Computational redesign of a 93-residue minibinder against a DUF2147 domain-containing protein

A phenylalanine flanked by a proline and a tyrosine gives the site studied here its character: a greasy, aromatic patch with several lysines around it. It belongs to a DUF2147 domain-containing protein from unclassified Limnohabitans, and the binder is a small helical protein of 93 residues. Every structure and every binding effect described below is a computed prediction, not a laboratory measurement.

Target sequence: MLSWRAFFVASVMSGAVLAAHAQMTPVGLWRTIDDDTGEARAEIDIVERQGVLFGRVAKSLDPDPKAVKTCDDCKDDRKGQAIVGMEIIRGVRYEPDDKRWGGGGKILDPENGKEYTVRMVPLDGGKRLQLRGYIGPFYRTQIWQRIQ
Starting binder sequence: SVEEKIKNVHKLFKAFLKYAELVKNEKDPKKKKEYVEKLKELLEKLKEAIEDLADYNLEDYHDEFKKYFSELKDGNEIMKEGKKLIEEYEKEQ

Predicted starting complex, target first:
């Protein structure tokens, strides 16, 4: 970076770069939309730790009083644990050749205890997130809405 | 065995495709009903067989079963079309 760029008080440039970076990433707070029902299901907080993305259920949006609250079918230390607060997205890495986040990362469905290979693509300047869970060539797609 | 599960998905997928085509082309209401009932059964079995694979990292098996996976590459579209045929039939009943 040349010094005259440092003199450039057009913080708009710096702000635009930061805003674009912050929005064109899966990092943030997201409202999930169920691909079968169209209903909002949860708020997921995706964070980055050392270049790897992790997602935690921050809040349940399911109005059903009978909604599942614990992961009874989980197969690891998450078995029987509360779904709110649970880390359901793990190990997601950016794949620069494909311009997407994935890299062998997994998403857990706490209602059935199964993990799926996950791929994520920010859309609409980062306002939405395309999320796909894979089993081989088969997949399901959800479009999540950014809250933060 | 993961091989048996992949072959089972492939077998169910081929049967599903066959019955989706039969439903699409059948004009006899009684035969069409029989094909739709079978297509529904196959759809549920296929979904279950696919979910049985969720516990495996299938990327480790992709090269070994490349032929099966290549024949499944349009699987999502075909399953959506078969589901649509079932829904359209049931709406008309």
């Amino acid at each position: 970076m040349l010094s005259w760029r440092a003199f450039f008080v057009a913080s708009v440039m710096s702000g635009a770069v930061l805003a674009a970076h912050a929005q064109m990433t899966p990092v943030g707070l997201w409202r999930t939309i169920d691909d079968d029902t169209g209903e909002a299901r949860a708020e997921i907080d995706i964070v980055e730790r050392q270049g790897v993305l992790f997602g935690r259920v921050a809040k349940s949006l399911d109005p059903d009083p009978k909604a599942v609250k614990t992961c009874d079918d989980c197969k690891d230390d998450r078995k029987g644990q509360a779904i709110v607060g649970m880390e359901i997205i793990r190990g997601v890495r950016y794949e620069p050749d494909d311009k997407r986040w994935g890299g062998g990362g997994k998403i857990l469905d706490p209602e059935n205890g199964k993990e799926y290979t996950v791929r994520m693509v920010p859309l609409d300047g980062g306002k939405r997130l395309q999320l796909r869970g894979y089993i081989g060539p088969f997949y399901r797609t959800q479009i999540w809405q950014r809250i933060q | 065995s993961v091989e048996e599960k992949i072959k089972n998905v492939h077998k169910l997928f081929k049967a599903f495709l066959k019955y989706a085509e039969l439903v699409k082309n059948e004009k006899d209401p009684k035969k069409k009903k029989e094909y739709v009932e079978k297509l529904k059964e196959l759809l549920e079995k296929l979904k279950e067989a696919i979910e049985d694979l969720a516990d495996y990292n299938l990327e480790d098996y992709h090269d070994e079963f490349k032929k099966y996976f290549s024949e499944l590459k349009d699987g999502n579209e075909i399953m959506k079309e078969g589901k649509k045929l079932i829904e359209e039939y049931e709406k008309e009943q």

On the target, the phenylalanine is F138. Beside it lie G136, P137 and Y139, with I135, Y116 and E115 on neighboring strands and K75, K106 and K114 supplying positive charge. In the starting model, the binder's V9, I50 and M79 met F138, its F69 met P137, and its A54 sat among K114, Y116 and I135. Binder E51 hydrogen-bonded to Y116, D55 formed a salt bridge with K75, and N76 hydrogen-bonded to the backbone of P137 and Y139. Each mutant below was built on the best design so far and compared with it.

The first mutant carried the swap L22K on helix 1 of the binder, and computed binding stayed about level. Neither the leucine nor the lysine had a steady contact with the target. The exchange of a greasy side chain for a charged one therefore probably had little to act on at the interface. The starting design remained the best design so far.

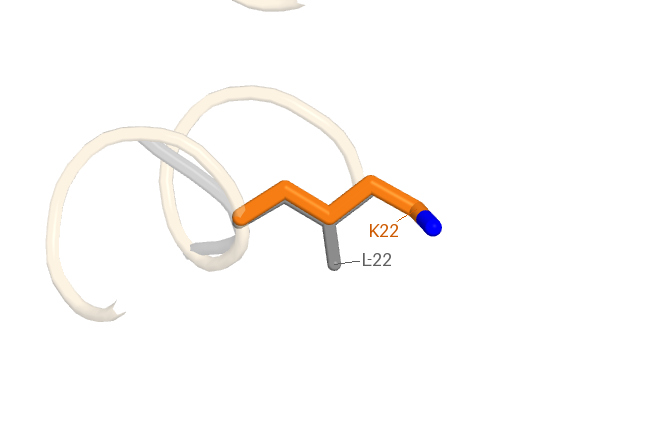
Close-up of L22K, with the old side chain in gray and the new one in orange; target residues would be blue, but none is close enough to be drawn. Throughout, dashed lines are the polar contacts of just the one model drawn; a bond that most other predictions lack is treated as absent in the text.

Next came N76Y, at the start of helix 4, a swap the calculation rated as harmless, neither better nor worse. N76 had hydrogen-bonded through its side chain to the backbone of P137 and Y139 while lying against F138 and Y139. Y76 gave up those hydrogen bonds but rested on F138, Y139 and R140. Nearby, D74 came to lie against Y139, and the backbone of G75 hydrogen-bonded with that of P137. The larger aromatic surface may have made up for the lost polar contacts. The swap was not carried forward.

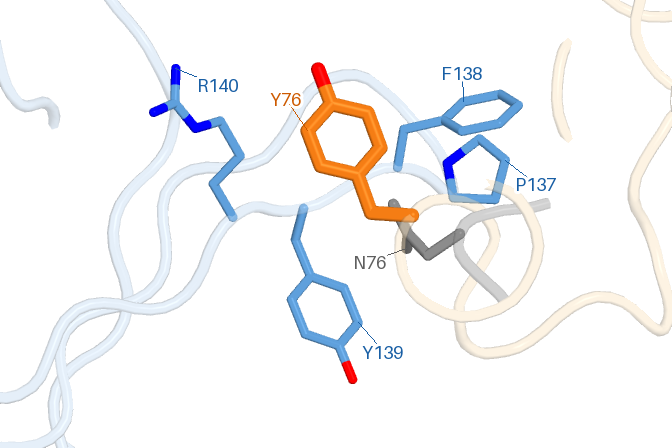
Close-up of N76Y with target residues P137, F138, Y139 and R140.

The mutant I50D/N57D changed helix 2 and the loop after it, and its predicted affinity was essentially unchanged. I50 had been in contact with I135 and F138, and D50 still touched both, though an acid suits such greasy neighbors poorly. D57 only grazed K106 and T117, where N57 had no steady contact. The whole binder shifted in the model: V9 reached P137, L46 reached F138 and L53 reached G136, while E51 lost its hydrogen bond to Y116, L58 lost I135 and N76 lost F138. These gains and losses may have balanced out, so the result does not show that an acid at position 50 is harmless in the original pose. The best design so far kept I50 and N57.

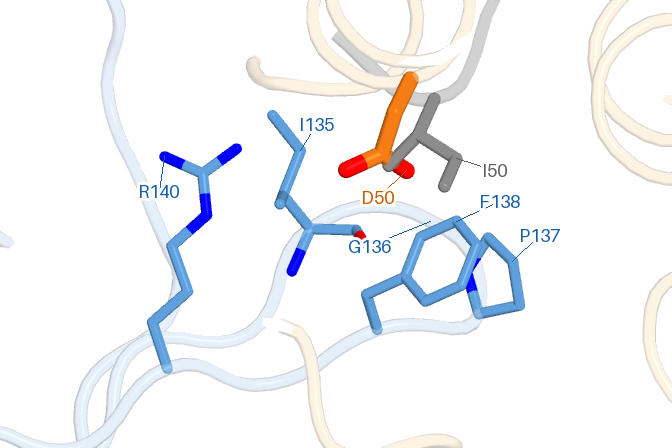
Close-up of I50D with target residues I135, G136, P137, F138 and R140.

With E51R/N57R, two arginines entered the same region, and computed binding went down. E51 had held a hydrogen bond to Y116, whereas N57 had no steady contact. The prediction did not settle on a reliable placement for this mutant, so its new contacts cannot be read. Positive charge near K114 and K106 is a plausible cause, but the two swaps were not separated. Neither was kept.

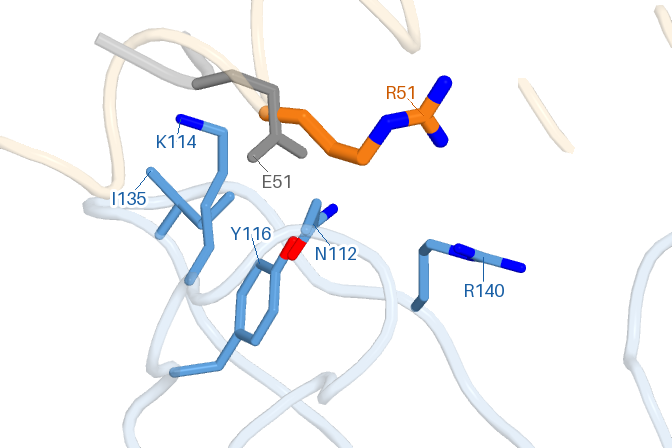
Close-up of E51R with target residues N112, K114, Y116, I135 and R140.

L53D/N76Y paired a new swap on helix 2 with the tyrosine already tried at position 76, and the calculation strongly disfavored it. L53 had only grazed I135, and no dependable arrangement emerged for the mutant. Because N76Y alone had been neutral in this same background, suspicion falls on L53D, or on the combination. An acid facing the greasy I135 would be a poor match. The best design so far was still the starting one.

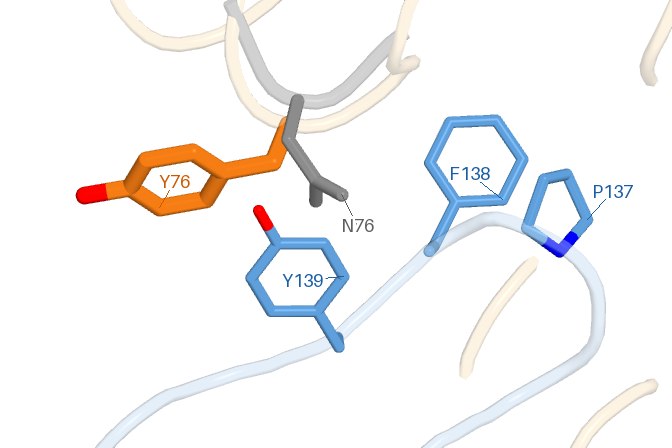
Close-up of N76Y, laid onto the earlier design's pose, with target residues P137, F138 and Y139.

G82P placed a proline on helix 4, and computed binding went up by a large margin. Neither G82 nor P82 had a steady contact with the target. Elsewhere, the backbone of A54 gained a hydrogen bond with that of E115, D74 came to lie against Y139, and the backbone of G75 paired with that of P137, while N76 lost F138. The contacts at D74 and G75 had also appeared with N76Y, without any gain, so they do not explain the result by themselves. Proline is stiffer than glycine, but the contacts do not show whether that mattered. G82P was carried forward as part of the new best design so far.

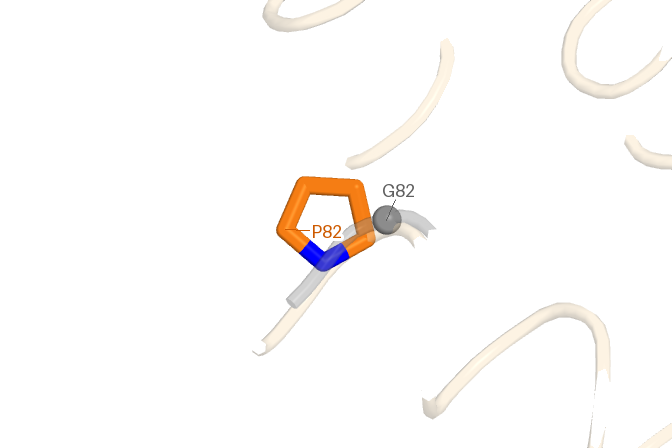
Close-up of G82P, with the old binder laid onto the new pose; no target residue is close enough to be drawn.

On that background, V9L/N76D was expected to reduce affinity. V9 had only brushed F138, and L9 made a fuller contact with it. D76 kept the side-chain hydrogen bond to the backbone of Y139 and touched F138 as well as Y139. F65 also reached P137, but L53 lost I135 and A54 lost its backbone hydrogen bond with E115. Those losses may account for the drop, though the contacts do not say which swap caused them. The design with G82P alone stayed in place.

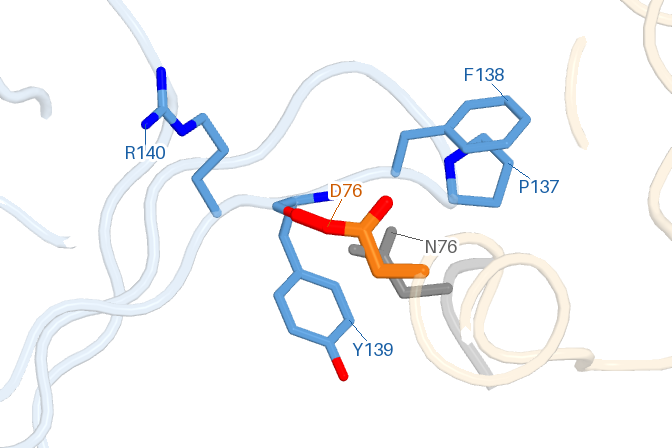
Close-up of N76D with target residues P137, F138, Y139 and R140.

N8E, on helix 1, was predicted to be harmful. Neither the asparagine nor the glutamate had a steady contact with the target. The swap adds a negative charge, but nothing at the interface explains the loss. N8 was retained.

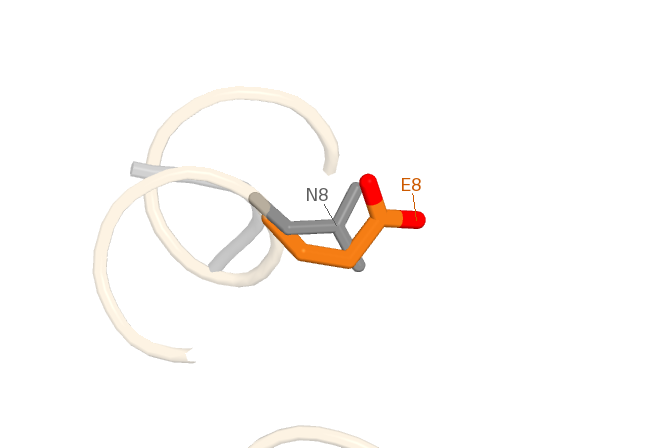
Close-up of N8E; no target residue is close enough to be drawn.

The mutant A54M/D74T caused a large fall in computed binding. A54, on helix 2, had nestled among K114, Y116 and I135, its backbone hydrogen-bonded with that of E115. D74, in the loop before helix 4, had hydrogen-bonded to Y139 and lain against it. No trustworthy pose was found for the mutant. Methionine may be too large for the space that alanine fills, but threonine also removed an acid, and the two effects cannot be told apart. Both original residues stayed.

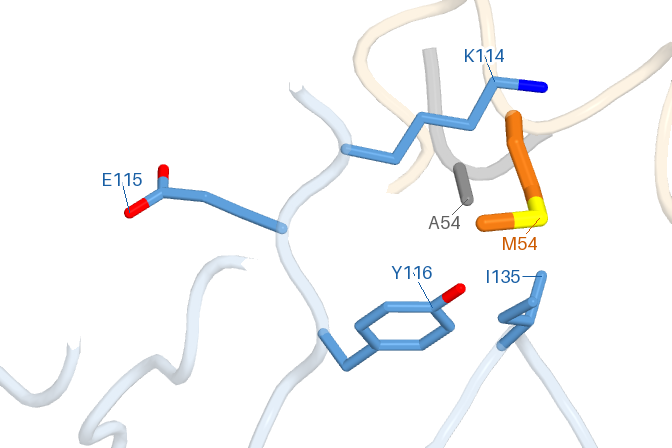
Close-up of A54M with target residues K114, E115, Y116 and I135.

A54S/N76D tried a smaller change at position 54, and it too was strongly disfavored by the calculation. The swaps affected A54's contacts with K114, Y116 and I135 and N76's side-chain hydrogen bond to the backbone of Y139. Again the modelled placement was too uncertain to interpret. Serine is close to alanine in size but polar, which may suit I135 less well. N76D had now been part of two weaker mutants, never alone, so the blame remains shared. The best design so far did not change.

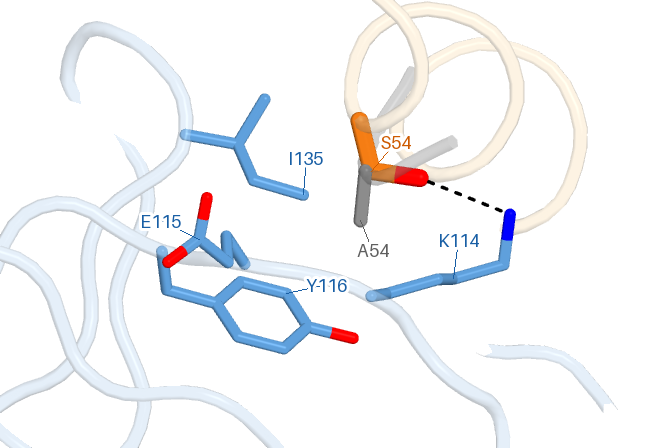
Close-up of A54S with target residues K114, E115, Y116 and I135.

A54G tested position 54 by itself, and computed binding went down. G54 kept the backbone hydrogen bond with E115 but lost the contacts with K114, Y116 and I135. Since this was the only swap, the likeliest reason is the missing methyl group, which had filled the space between those three residues. Alanine was kept.

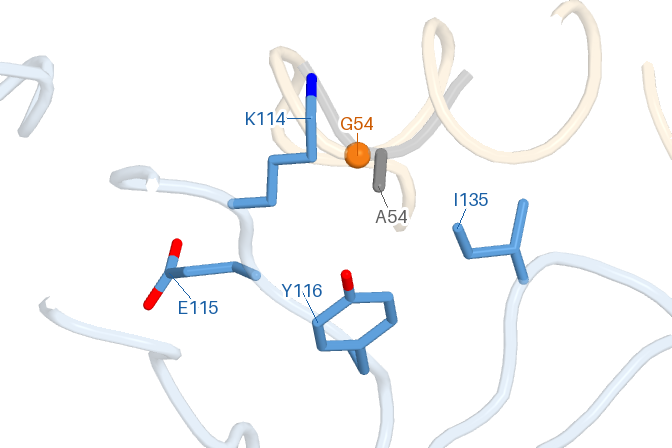
Close-up of A54G with target residues K114, E115, Y116 and I135.

V9L/E21K brought the leucine at position 9 back with a new partner on the same helix, and the pair was predicted to be helpful. L9 lay firmly against F138, which V9 had only grazed. Position 21 had no steady contact before or after. The longer greasy side chain offers a reasonable explanation, but E21K was not tested alone and may have contributed. This result also makes N76D the likelier weak point in the earlier V9L/N76D mutant. Both new swaps joined G82P in the best design so far.

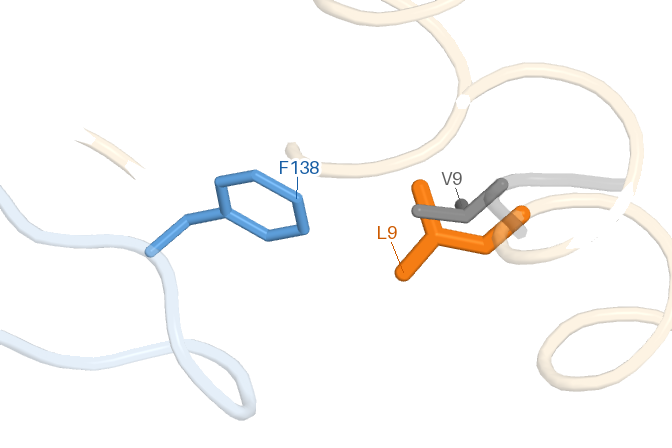
Close-up of V9L with target residue F138.

L9W/D52N was expected to reduce affinity sharply. L9 had been resting on F138, and D52, on helix 2, had just touched K114. The model gave no dependable placement for the mutant. Tryptophan may be too bulky here despite its aromatic character, and asparagine lacks the negative charge that could favor K114. The separate effects are unknown, and neither swap was kept.

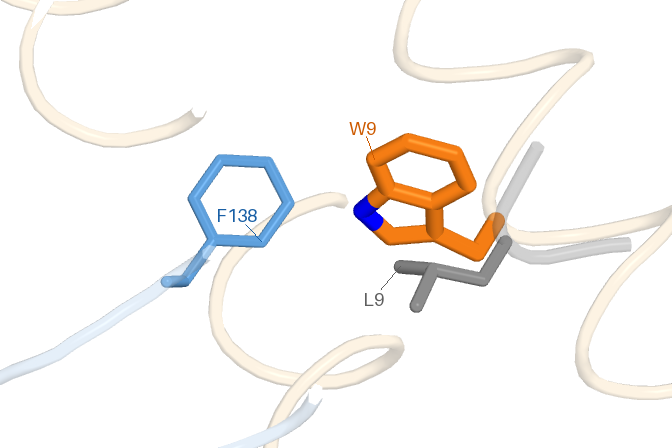
Close-up of L9W with target residue F138.

F65A, a single swap on helix 3, lowered computed binding by a large margin. F65 had covered G136, and the mutant's pose could not be trusted. Alanine removes the whole aromatic ring, so lost greasy surface is the likely reason. F65 remained in the design.

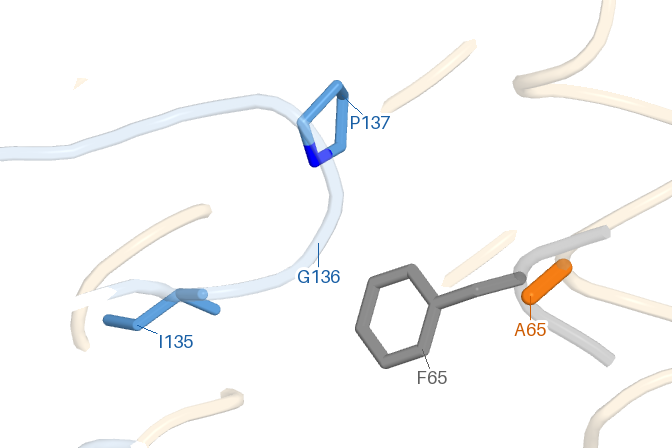
Close-up of F65A with target residues I135, G136 and P137.

A54N/G75S was also strongly disfavored by the calculation, though here the contacts could be followed. N54 lost K114, kept Y116 and I135, and replaced the backbone-to-backbone hydrogen bond with one from its side chain to the backbone of E115. S75 exchanged its backbone pairing with P137 for one with Y139, and its side chain also hydrogen-bonded to the backbone of Y139. E51 gained a salt bridge with K114, F65 reached P137 and L72 reached Y139. Against this, L53 lost I135, D55 lost its salt bridge with K114 and D74 lost its hydrogen bond to Y139. The larger, polar asparagine may have disturbed a snug site, but the serine could be equally responsible. Neither swap was carried forward.

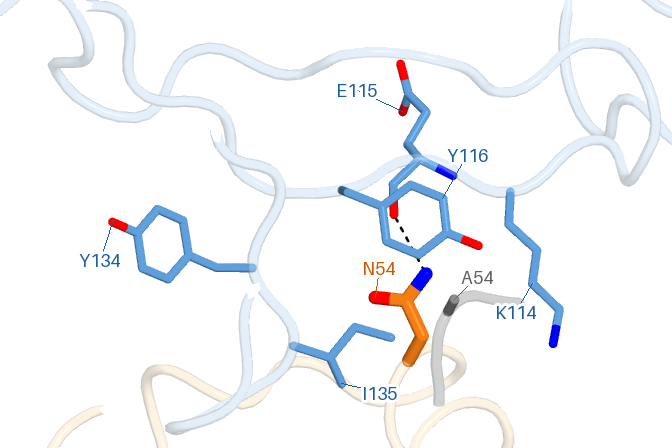
Close-up of A54N with target residues K114, E115, Y116, Y134 and I135.

The mutant E59D/I78E was favored by the calculation. D59, in the loop after helix 2, kept the salt bridge with K106 that E59 had made, as expected for a swap that preserves the negative charge. Position 78, on helix 4, had no steady contact with either side chain. The contacts therefore do not explain the improvement or show which swap mattered. Both became part of the best design so far.

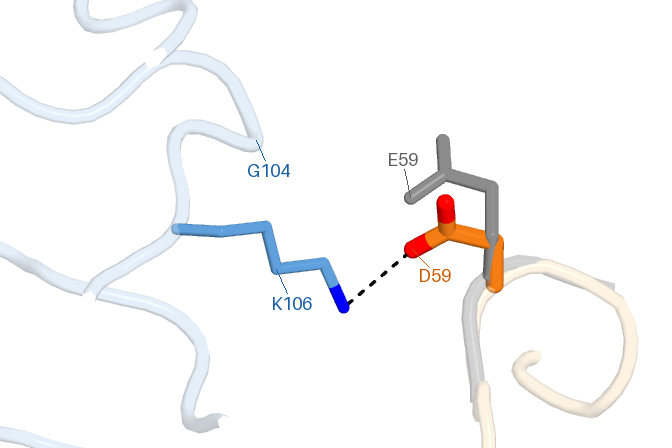
Close-up of E59D with target residues G104 and K106.

E51W/A54D was predicted to be very harmful. E51 had hydrogen-bonded to K114 through its backbone and also to Y116, while A54 filled its place among K114, Y116 and I135. The prediction offered no reliable pose. Tryptophan removes an acid near K114, and aspartate puts a charge beside I135; either could be at fault. Both original residues were kept.

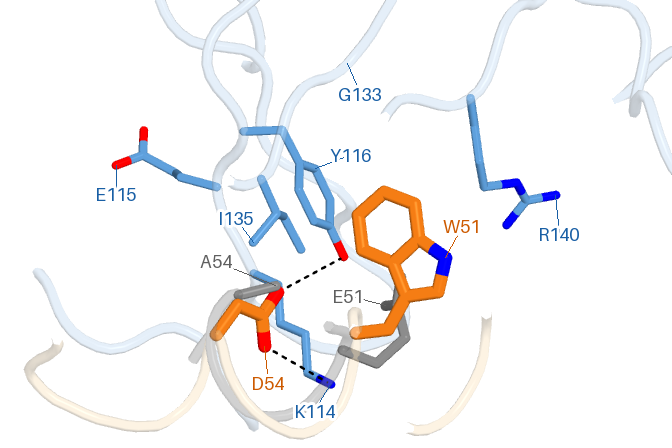
Close-up of E51W and A54D with target residues K114, E115, Y116, G133, I135 and R140.

F65K/D74S brought another large drop in computed binding. F65 had covered G136, and D74 had hydrogen-bonded to Y139 and lain against it. The mutant had no pose firm enough to interpret. Lysine at position 65 gives up the aromatic ring, in line with the loss seen for F65A alone, while the share due to D74S is unknown. Neither swap was retained.

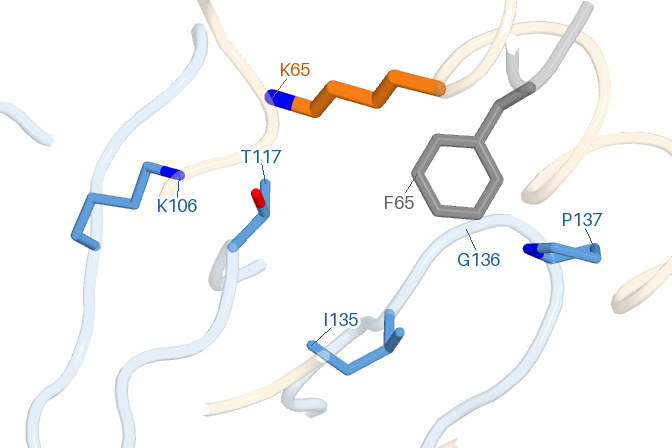
Close-up of F65K, laid onto the earlier design's pose, with target residues K106, T117, I135, G136 and P137.

The best design overall was therefore the one combining V9L, E21K, E59D, I78E and G82P, with a computed binding far better than that of the start.

Final binder sequence: SVEEKIKNLHKLFKAFLKYAKLVKNEKDPKKKKEYVEKLKELLEKLKEAIEDLADYNLDDYHDEFKKYFSELKDGNEEMKEPKKLIEEYEKEQ

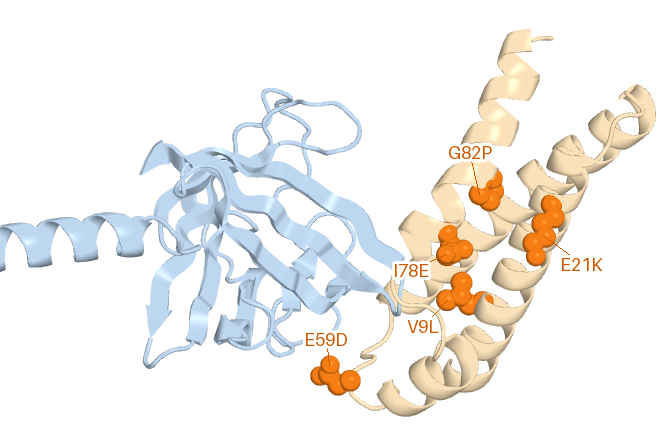
The whole final complex, with the target in pale blue, the binder in pale orange and the side chains that differ from the start as orange spheres.

For this target, the predictions favor a greasy binder surface over I135, P137 and F138. In the final model, L9, F13, I50, F69 and M79 met F138, L53 and L58 met I135, and F69 and L72 met P137. Leucine is favored at position 9, although its gain came with E21K; tryptophan there is best avoided, with the caution that it was tried only alongside D52N. An aromatic residue is favored at position 65, where alanine alone was costly. Position 54 calls for alanine: glycine alone was worse, and every larger or more polar choice fell far behind, though always with a partner swap.

Around this core, the predictions favor acids facing the lysines: D55 toward K75 and K114, and D59 toward K106. E51 is best kept for its contacts with Y116 and K114, and D74 for its hydrogen bond to Y139, though both were tested only in pairs. N76 suits the backbone of Y139; tyrosine was tolerated there in the starting design, while aspartate appeared only in weaker pairs. G75 is the cautious choice for pairing with the backbone of P137. Acids at positions 50 and 53 look risky beside I135, although I50D with N57D was neutral once the binder had shifted. Finally, residues away from the interface deserve attention too: G82P brought a large predicted gain and N8E a loss, neither explained by direct contacts.